# Reshaping a minibinder for a VCBS repeat-containing protein

The target, a VCBS repeat-containing protein from Pseudothauera lacus (possibly one domain of it): MLLAVGHCDGDSTRTISVHYRGSALEPYRRVLEIGQDTAEAPLGGAALLDVDGDGEHEMELRGMCGAGPNCEGSIYRLNRDRADMFLFFSGGYARLAYIDGHLVESGRSSCCSWEHHVFRPHSAFEPVEESEMEYRVIVGMSIRADADDDTTCTFLDRQGRIVLPQSQDLLQLCEIYGADYVLAQPDALPR

The starting minibinder, 65 residues long: QDDRLRFEVEDADDDDDDDDDDDVPVVVTLTKNGIEPRLELREGPQEKEFRQDGFTLFVNRVLVN

Co-folded model of the target and the binder:
Amino acid sequence: MLLAVGHCDGDSTRTISVHYRGSALEPYRRVLEIGQDTAEAPLGGAALLDVDGDGEHEMELRGMCGAGPNCEGSIYRLNRDRADMFLFFSGGYARLAYIDGHLVESGRSSCCSWEHHVFRPHSAFEPVEESEMEYRVIVGMSIRADADDDTTCTFLDRQGRIVLPQSQDLLQLCEIYGADYVLAQPDALPR
Amino acid sequence: QDDRLRFEVEDADDDDDDDDDDDVPVVVTLTKNGIEPRLELREGPQEKEFRQDGFTLFVNRVLVN
Repeated sequence: MLLAVGHCDGDSTRTISVHYRGSALEPYRRVLEIGQDTAEAPLGGAALLDVDGDGEHEMELRGMCGAGPNCEGSIYRLNRDRADMFLFFSGGYARLAYIDGHLVESGRSSCCSWEHHVFRPHSAFEPVEESEMEYRVIVGMSIRADADDDTTCTFLDRQGRIVLPQSQDLLQLCEIYGADYVLAQPDALPR
Repeated sequence: QDDRLRFEVEDADDDDDDDDDDDVPVVVTLTKNGIEPRLELREGPQEKEFRQDGFTLFVNRVLVN
């Protein structure tokens, strides 16, 4: 898989294309071609990565950032026939990762809280839908003076009810607060 | 018509001297509709940035299993 990103000097738009071949014996085919306003693109904002650790690479495209660590982000995946890439996920995050088959969108939700949106995609070959969010996880910093690691962690279901996760691996999200706190990365999933 | 840059990717067309057990070098060809000259860039299996008069190009290649 090959990612090409370029622009002419003075243009306000960069071109991003992805080219795919199934083996070294096949020619490359263009599977994605998109334009992006350079004013919306952070430096190094297009990358090939294996988000779910399945050995097949996705293309992440980052966009406009807010004042904090959260930026727009999109994940493009090959379709089932490997003929085209499609928009699999779109959101606003500081980090995106897979944990126990869940796609986790993580970012700052306030000056004193970090929030994880936990999706369970029903298919690797269809866009992730908002209805596939199983949990919102809110990690709040305690203002108590007696411990630096004294945080609150709340799992909310789609109805906003406080619940426990069915997956024990998701409890590790309670340890994630801030951009420097790493629980998993797109290519750091269990292999 | 959209006049943005387009990329074409193909394997290098001359491998009579190279042993093909590595990934064949690729040629990334840039085109733009209108009066812009076409550029032909050779690229290996590695991440590379190219800067020439009027253009900036970044290429990243990941090998398939």

The site centered on the target's N-terminal strand, Met1 to Cys8, which paired with binder strand 5 through backbone hydrogen bonds. Binder strand 1 covered neighboring side chains and formed salt bridges with target Arg21, Arg30 and Glu33. All structures and binding effects here were computed, and none was tested experimentally.

Each step changed the binder and was compared with the current lead, the best design up to then.

## The contact strands and their loops

In step 1, p.Glu8Asp/p.Gly54Tyr ranked worse than the starting design. Binder Glu8, in strand 1, had formed a salt bridge with target Arg30, and the binder's loop residue Gly54 had bonded to the backbone of target Asp9. Aspartate has less reach and tyrosine restricts the backbone, but no reliable complex emerged to test either explanation.

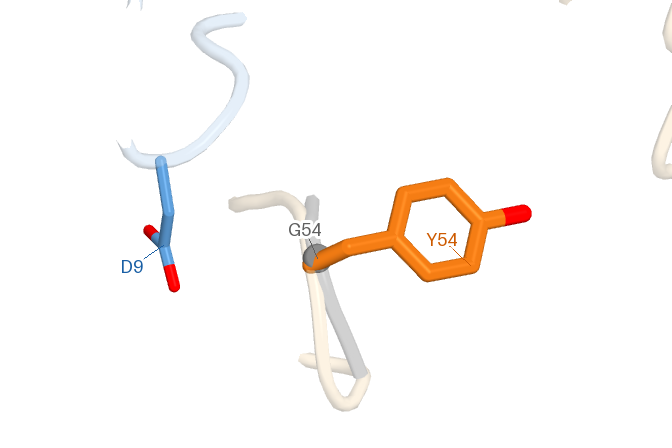
The change p.Gly54Tyr beside target Asp9, with the old residue gray, the new one orange and target residues blue. Only one of the repeated predictions is pictured each time, with dashes for its possible hydrogen bonds; the text counts only contacts that most of the models share.

Step 2, p.Arg4Tyr/p.Arg61Lys, was predicted to be neutral. Binder loop position 4 lost its contact with target Gly35. In strand 5, Lys61 gave up arginine's contact with target Leu2 and hydrogen bond to target Tyr28, while leaving a positive charge near target Arg21.

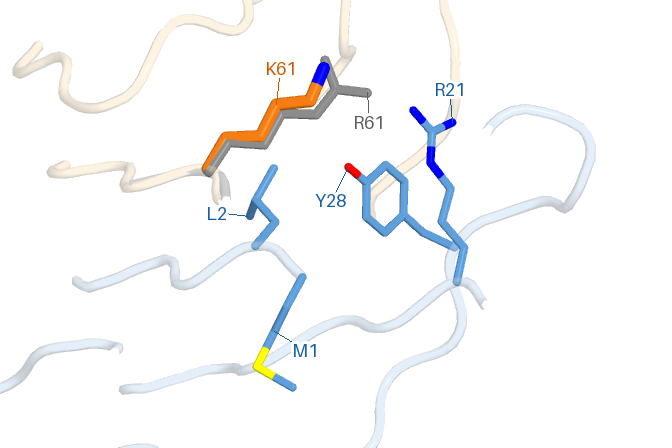
The change p.Arg61Lys among target Met1, Leu2, Arg21 and Tyr28.

Alone in step 3, p.Arg61Lys also came out level. The lysine reached target Leu2 but made no bond to target Tyr28, suggesting that this hydrogen bond was dispensable.

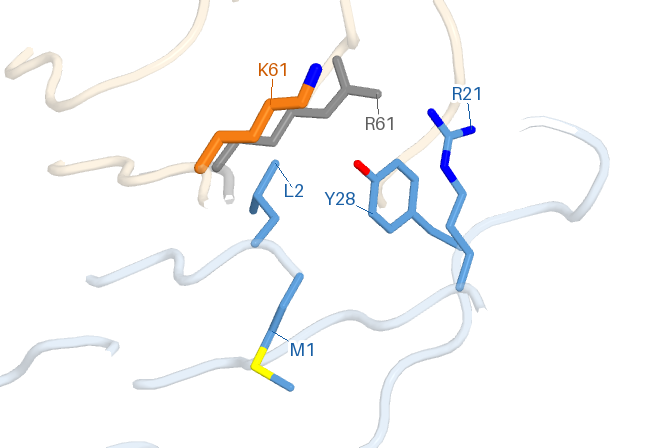
Target Leu2, Arg21 and Tyr28 around p.Arg61Lys.

For step 4, p.Arg4Asn/p.Phe58Gln/p.Val62Ala, the predicted effect was negligible. Binder Asn4 found no lasting partner. In strand 5, Gln58 lost the ring's contact with target Val5, while Ala62 still met target Leu48 and His57. Both kept their backbone hydrogen bonds, which may explain the tolerance, since strand pairing can accommodate many side chains.

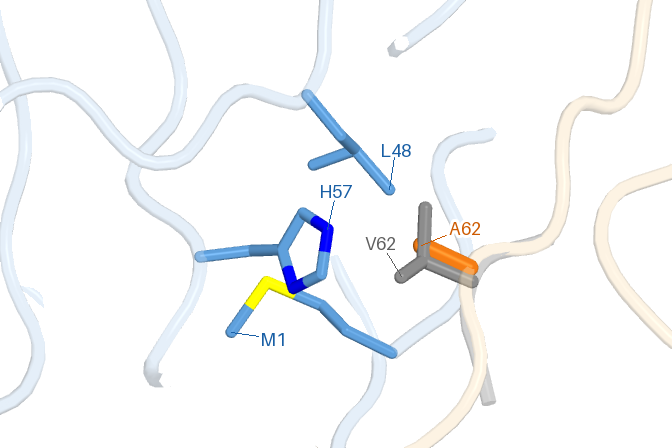
The change p.Val62Ala near target Met1, Leu48 and His57.

Step 5, p.Glu8Pro/p.Val59Ile/p.Val62Gln, was predicted to impair binding, and the binder could not be placed reliably. Its two valines had rested against target Leu2, Leu48 and His57. Proline lacks an amide hydrogen and may have disturbed strand 1, though the bulkier isoleucine or polar glutamine could also have contributed.

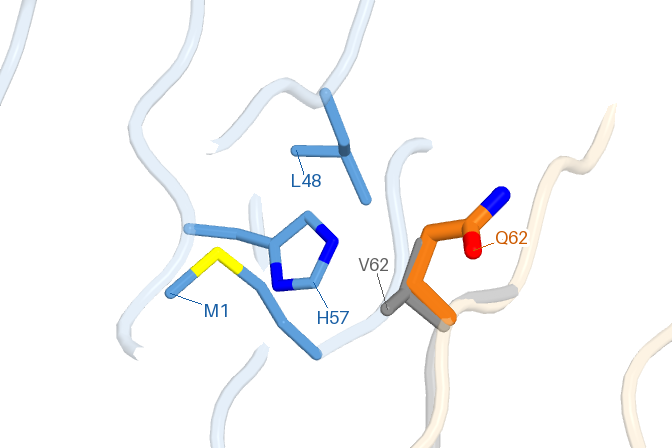
Target Met1, Leu48 and His57 around p.Val62Gln.

In step 6, p.Arg4Gln/p.Arg61Glu/p.Asn65Gln ranked about level, so the starting design remained the current lead. Binder Glu61 replaced a like-charge encounter with a salt bridge to target Arg21 and kept the contacts with target Leu2 and Tyr28. Binder Gln4 only grazed target Thr15, and the terminal Gln65 had no steady partner. Better charge pairing brought no net gain in this combination.

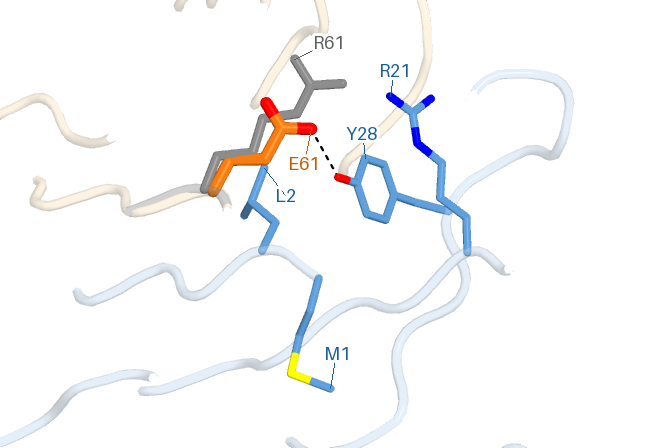
The change p.Arg61Glu with target Leu2, Arg21 and Tyr28.

Step 7, p.Arg4Gln/p.Phe7Met, came out ahead in the prediction and became the current lead. In strand 1, Met7 kept phenylalanine's contacts with target Ala4, Val5 and Thr15 and its backbone hydrogen bond to target Arg30, and also reached target Gly6. A flexible hydrophobic chain may fit these small residues better than a rigid ring. Binder Gln4 made no stable contact, but neither change was tested alone.

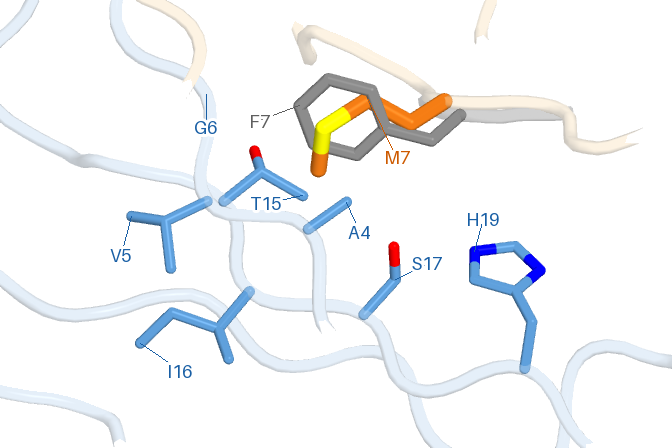
The change p.Phe7Met among target Ala4, Val5, Gly6 and Thr15.

## Around the ends of the paired strand

In step 8, p.Gln4Lys/p.Lys32Asn/p.Arg61Phe was predicted to be deleterious. Binder Gln4 had been free, but the binder's loop residue Lys32 had touched target Cys8 and formed a salt bridge with target Asp11. Asparagine cannot supply that charge, nor can phenylalanine replace arginine's hydrogen bond to target Tyr28. Without a dependable model of the complex, the cause stayed open.

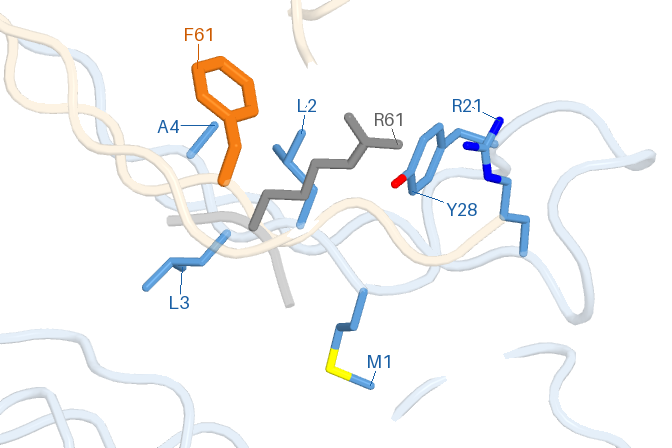
The change p.Arg61Phe, laid onto the earlier design's pose, near target Leu2, Arg21 and Tyr28.

Step 9, p.Val26Trp/p.Phe55Tyr/p.Val64Trp, left predicted binding about the same. Position 26, in binder strand 2, traded target Tyr28 for target Leu2. In strand 5, Tyr55 stayed against target Cys8, while Trp64 left target Gly22 and merely brushed target Met1 and His57. The added bulk mostly exchanged one contact for another.

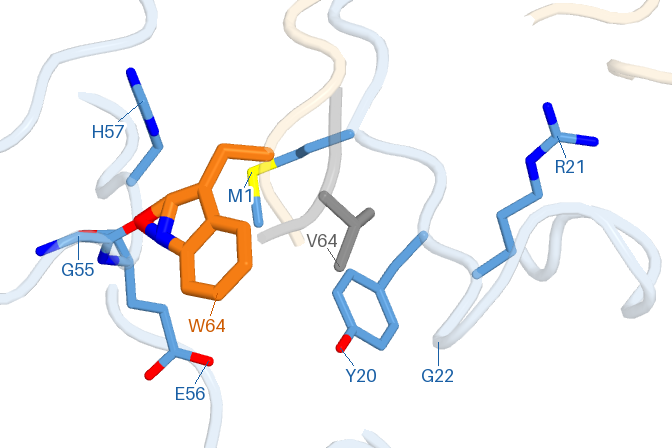
The change p.Val64Trp near target Met1, Gly22 and His57.

With p.Asp3Asn/p.Glu8Trp/p.Leu57Trp, step 10 came out behind in the prediction. Binder Asp3 had lacked a steady partner, Glu8 had paired with target Arg30, and binder Leu57 had skimmed target Ala4 and Val5. The variant's placement was too uncertain to assign blame.

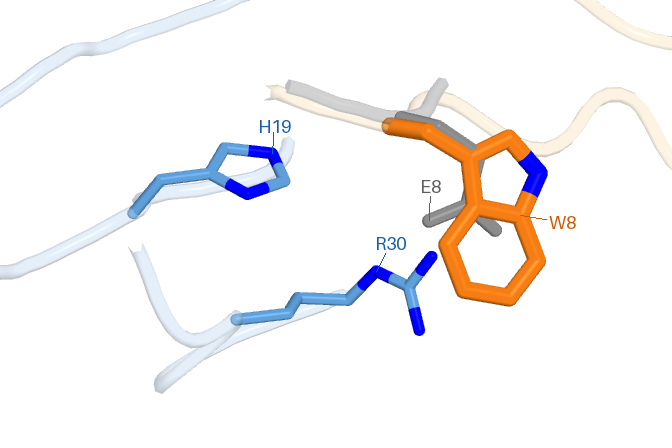
The change p.Glu8Trp beside target His19 and Arg30.

Step 11, p.Glu8Pro/p.Gly54Ser/p.Leu57Tyr, ranked far worse and gave no trustworthy complex. It put proline opposite target Arg30, removed the flexible glycine beside target Asp9 and added a ring near target Ala4 and Val5. Backbone strain and crowding were both plausible causes.

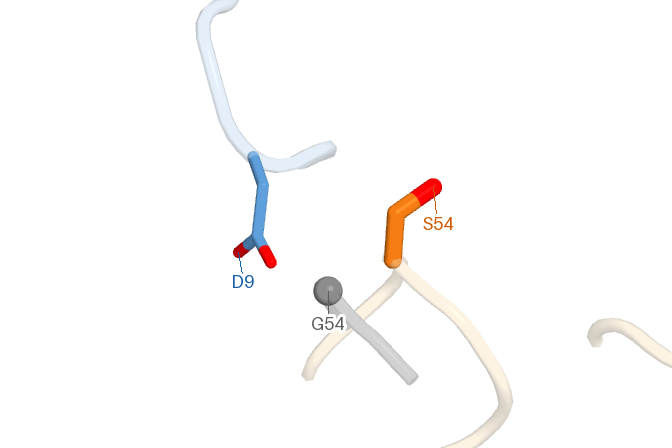
Target Asp9 next to p.Gly54Ser.

## The flanks of the site

The predicted effect of step 12, p.Leu5Ala, was negative. In the loop before binder strand 1, leucine had lain against target Gly6 and His7 and made a backbone hydrogen bond to target Thr15. Alanine kept only a faint contact with that threonine, suggesting that the larger side chain both covered the surface and held the loop in place.

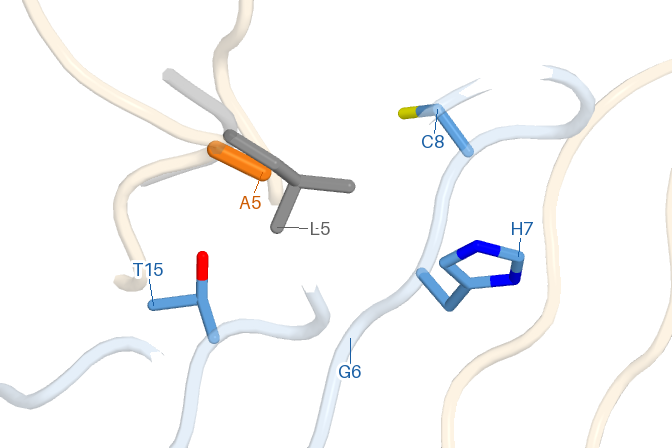
The change p.Leu5Ala with target Gly6, His7, Cys8 and Thr15.

Step 13, p.Asp11Asn/p.Arg61Lys, was predicted to be neutral. Position 11, in binder strand 1, exchanged its salt bridge with target Arg21 for hydrogen bonds to that arginine and the backbone of target Glu26, perhaps an even trade. Binder Lys61 still met target Leu2 and left a like charge near target Arg21.

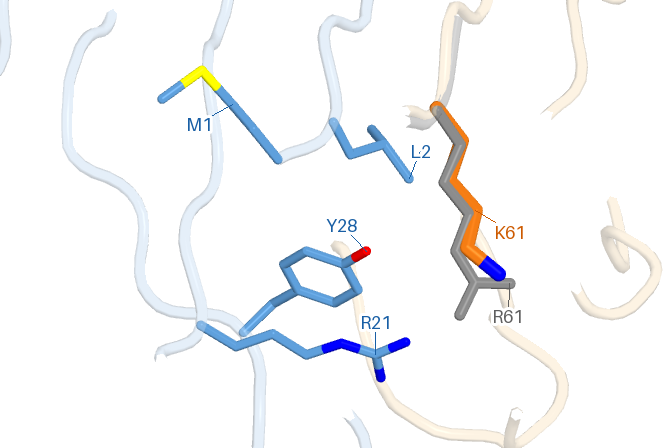
The change p.Arg61Lys beside target Leu2, Arg21 and Tyr28.

In step 14, p.Val64Ile ranked alongside the current lead. The slightly longer side chain in strand 5 touched target Tyr20 instead of target Gly22, with no evident advantage.

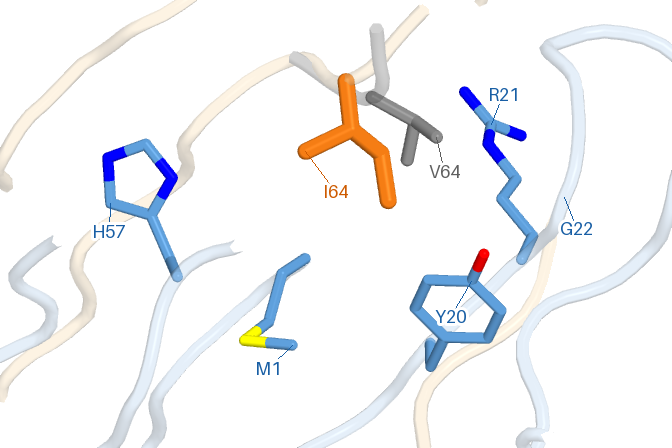
The change p.Val64Ile near target Tyr20, Arg21 and Gly22.

Step 15, p.Leu5Asn/p.Gly54Tyr/p.Val64Gln, was predicted to impair binding severely, and no convincing arrangement was found. Polar amides replaced the leucine over target Gly6 and His7 and the valine by target Gly22, while tyrosine replaced the glycine beside target Asp9. Step 12 made the loss of binder Leu5 a likely contributor.

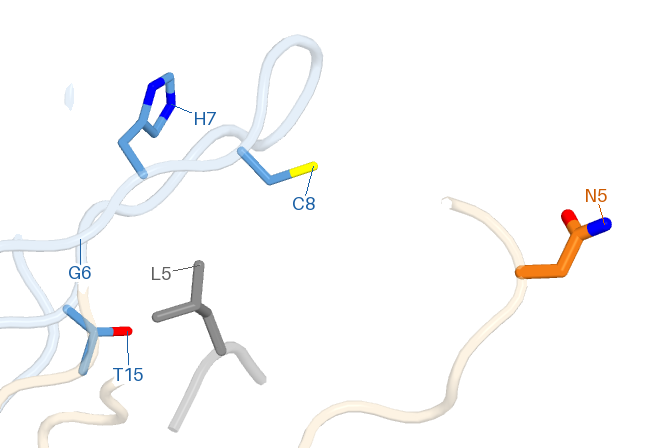
The change p.Leu5Asn, laid onto the earlier design's pose, with target Gly6, His7 and Thr15.

## The surfaces at target Arg30 and Leu2

In step 16, p.Glu8Thr/p.Arg61Leu ranked worse, leaving the step 7 design as the current lead. Binder Thr8 lost the salt bridge and scarcely reached target His19 and Arg30, while binder Leu61 met target Ala4 instead of target Leu2 and Tyr28. The binder shifted, pairing its Thr56 and Phe58 with target Asp9 and His7. Its Leu5 and Met7 lost some contacts, possibly outweighing those gains.

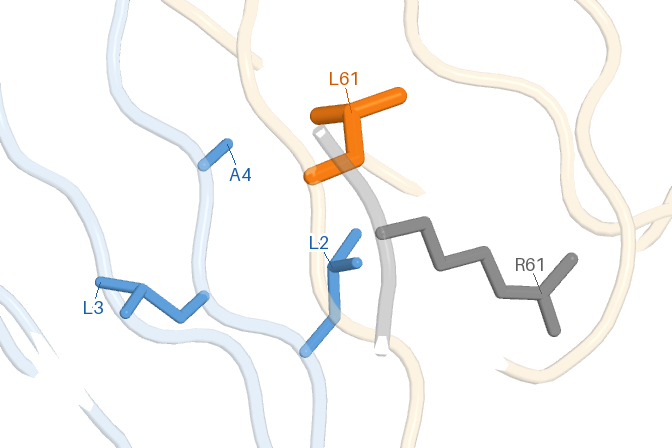
The change p.Arg61Leu near target Leu2, Leu3 and Ala4, with the old binder laid onto the new pose.

Step 17, p.Glu8Trp, was predicted to be beneficial and was carried forward. The salt bridge with target Arg30 gave way to tryptophan lying against that arginine. An indole ring offers a broad surface and can attract a cation, which may explain the gain. The setback in step 10 therefore probably involved the accompanying changes.

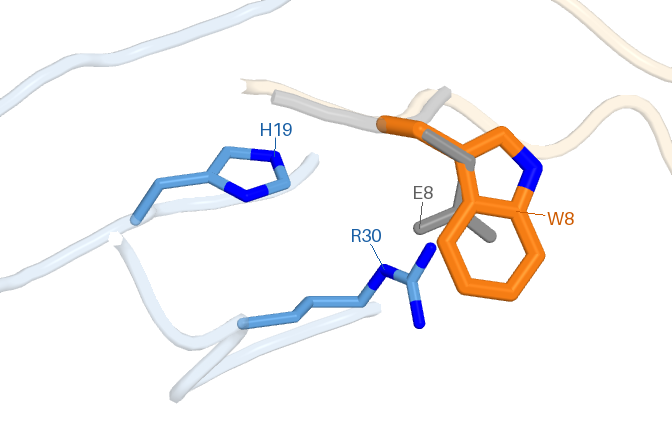
Target His19 and Arg30 around p.Glu8Trp.

Step 18, p.Phe55Met/p.Asn60Gln/p.Arg61Leu, ranked far better and became the current lead. Binder Met55 kept the contact with target Cys8. Binder Leu61 covered target Leu2 and Ala4 and removed the like charge near target Arg21, while the backbone at binder position 60 switched from target Leu3 to Val5.

Strand 5 had slid by two residues, so that binder Thr56 took over from Gly54 in pairing with target Asp9. Binder Leu41 and Leu57 gained contacts with target Leu2 and Cys8, respectively, and binder Asp11 lost its salt bridge. Leucine at binder position 61 appeared in both shifted designs and may favor the slide, but step 16 showed that it did not guarantee a gain. The credit belonged to the three changes together.

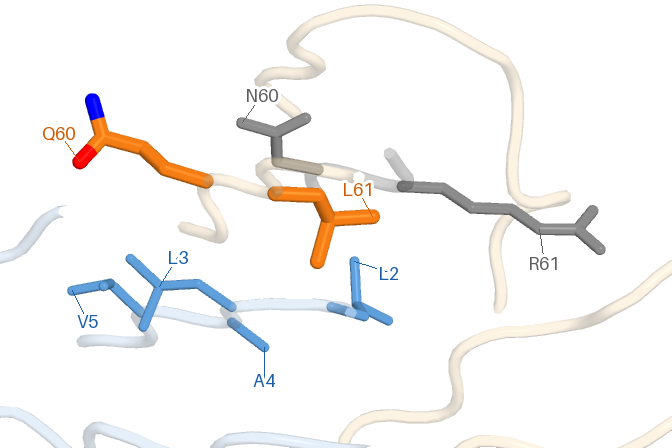
The changes p.Asn60Gln/p.Arg61Leu beside target Leu2, Leu3, Ala4 and Val5, with the old binder laid onto the new pose.

## The interface as a whole

The best design carried p.Arg4Gln/p.Phe7Met/p.Glu8Trp/p.Phe55Met/p.Asn60Gln/p.Arg61Leu. It ranked far better than the start, and its interface was predicted with confidence.

Its sequence: QDDQLRMWVEDADDDDDDDDDDDVPVVVTLTKNGIEPRLELREGPQEKEFRQDGMTLFVQLVLVN

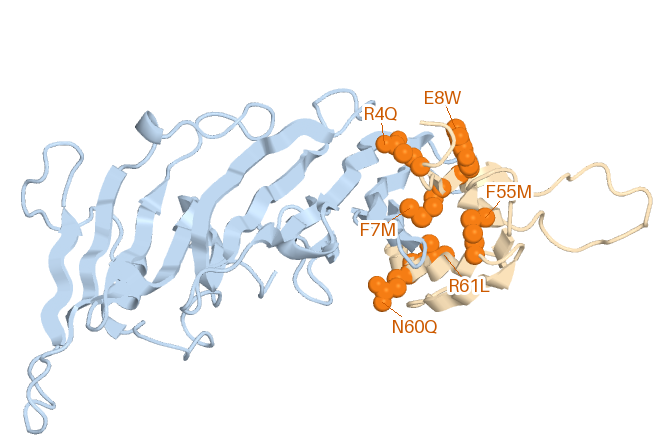
The final complex, with the target pale blue, the binder pale orange and side chains that differ from the start as orange spheres.

The predictions favored a binder that paired along the target's N-terminal strand, with the backbones of binder positions 56, 58, 60, 62 and 64 meeting target Asp9, His7, Val5, Leu3 and Met1. Hydrophobic side chains flanked this pairing: binder Met55 and Leu57 at target Cys8, and binder Val9, Leu41, Leu61 and Leu63 around target Leu2. Single changes most clearly supported leucine at binder position 5 and tryptophan at position 8, whereas Met7 and the Met55, Gln60 and Leu61 set were favored in combinations. Salt bridges from binder Arg6 and Lys32 to target Glu33 and Asp11 persisted, but charge pairing with target Arg21 appeared optional.

The predictions argued against shrinking binder Leu5. Less certainly, because these changes came in groups, they disfavored a polar residue at position 5, proline or short polar residues at 8, large rings at 57 and replacements for Gly54, all tested before the strand slid. A change from a losing group could still merit a test alone, as Trp8 showed.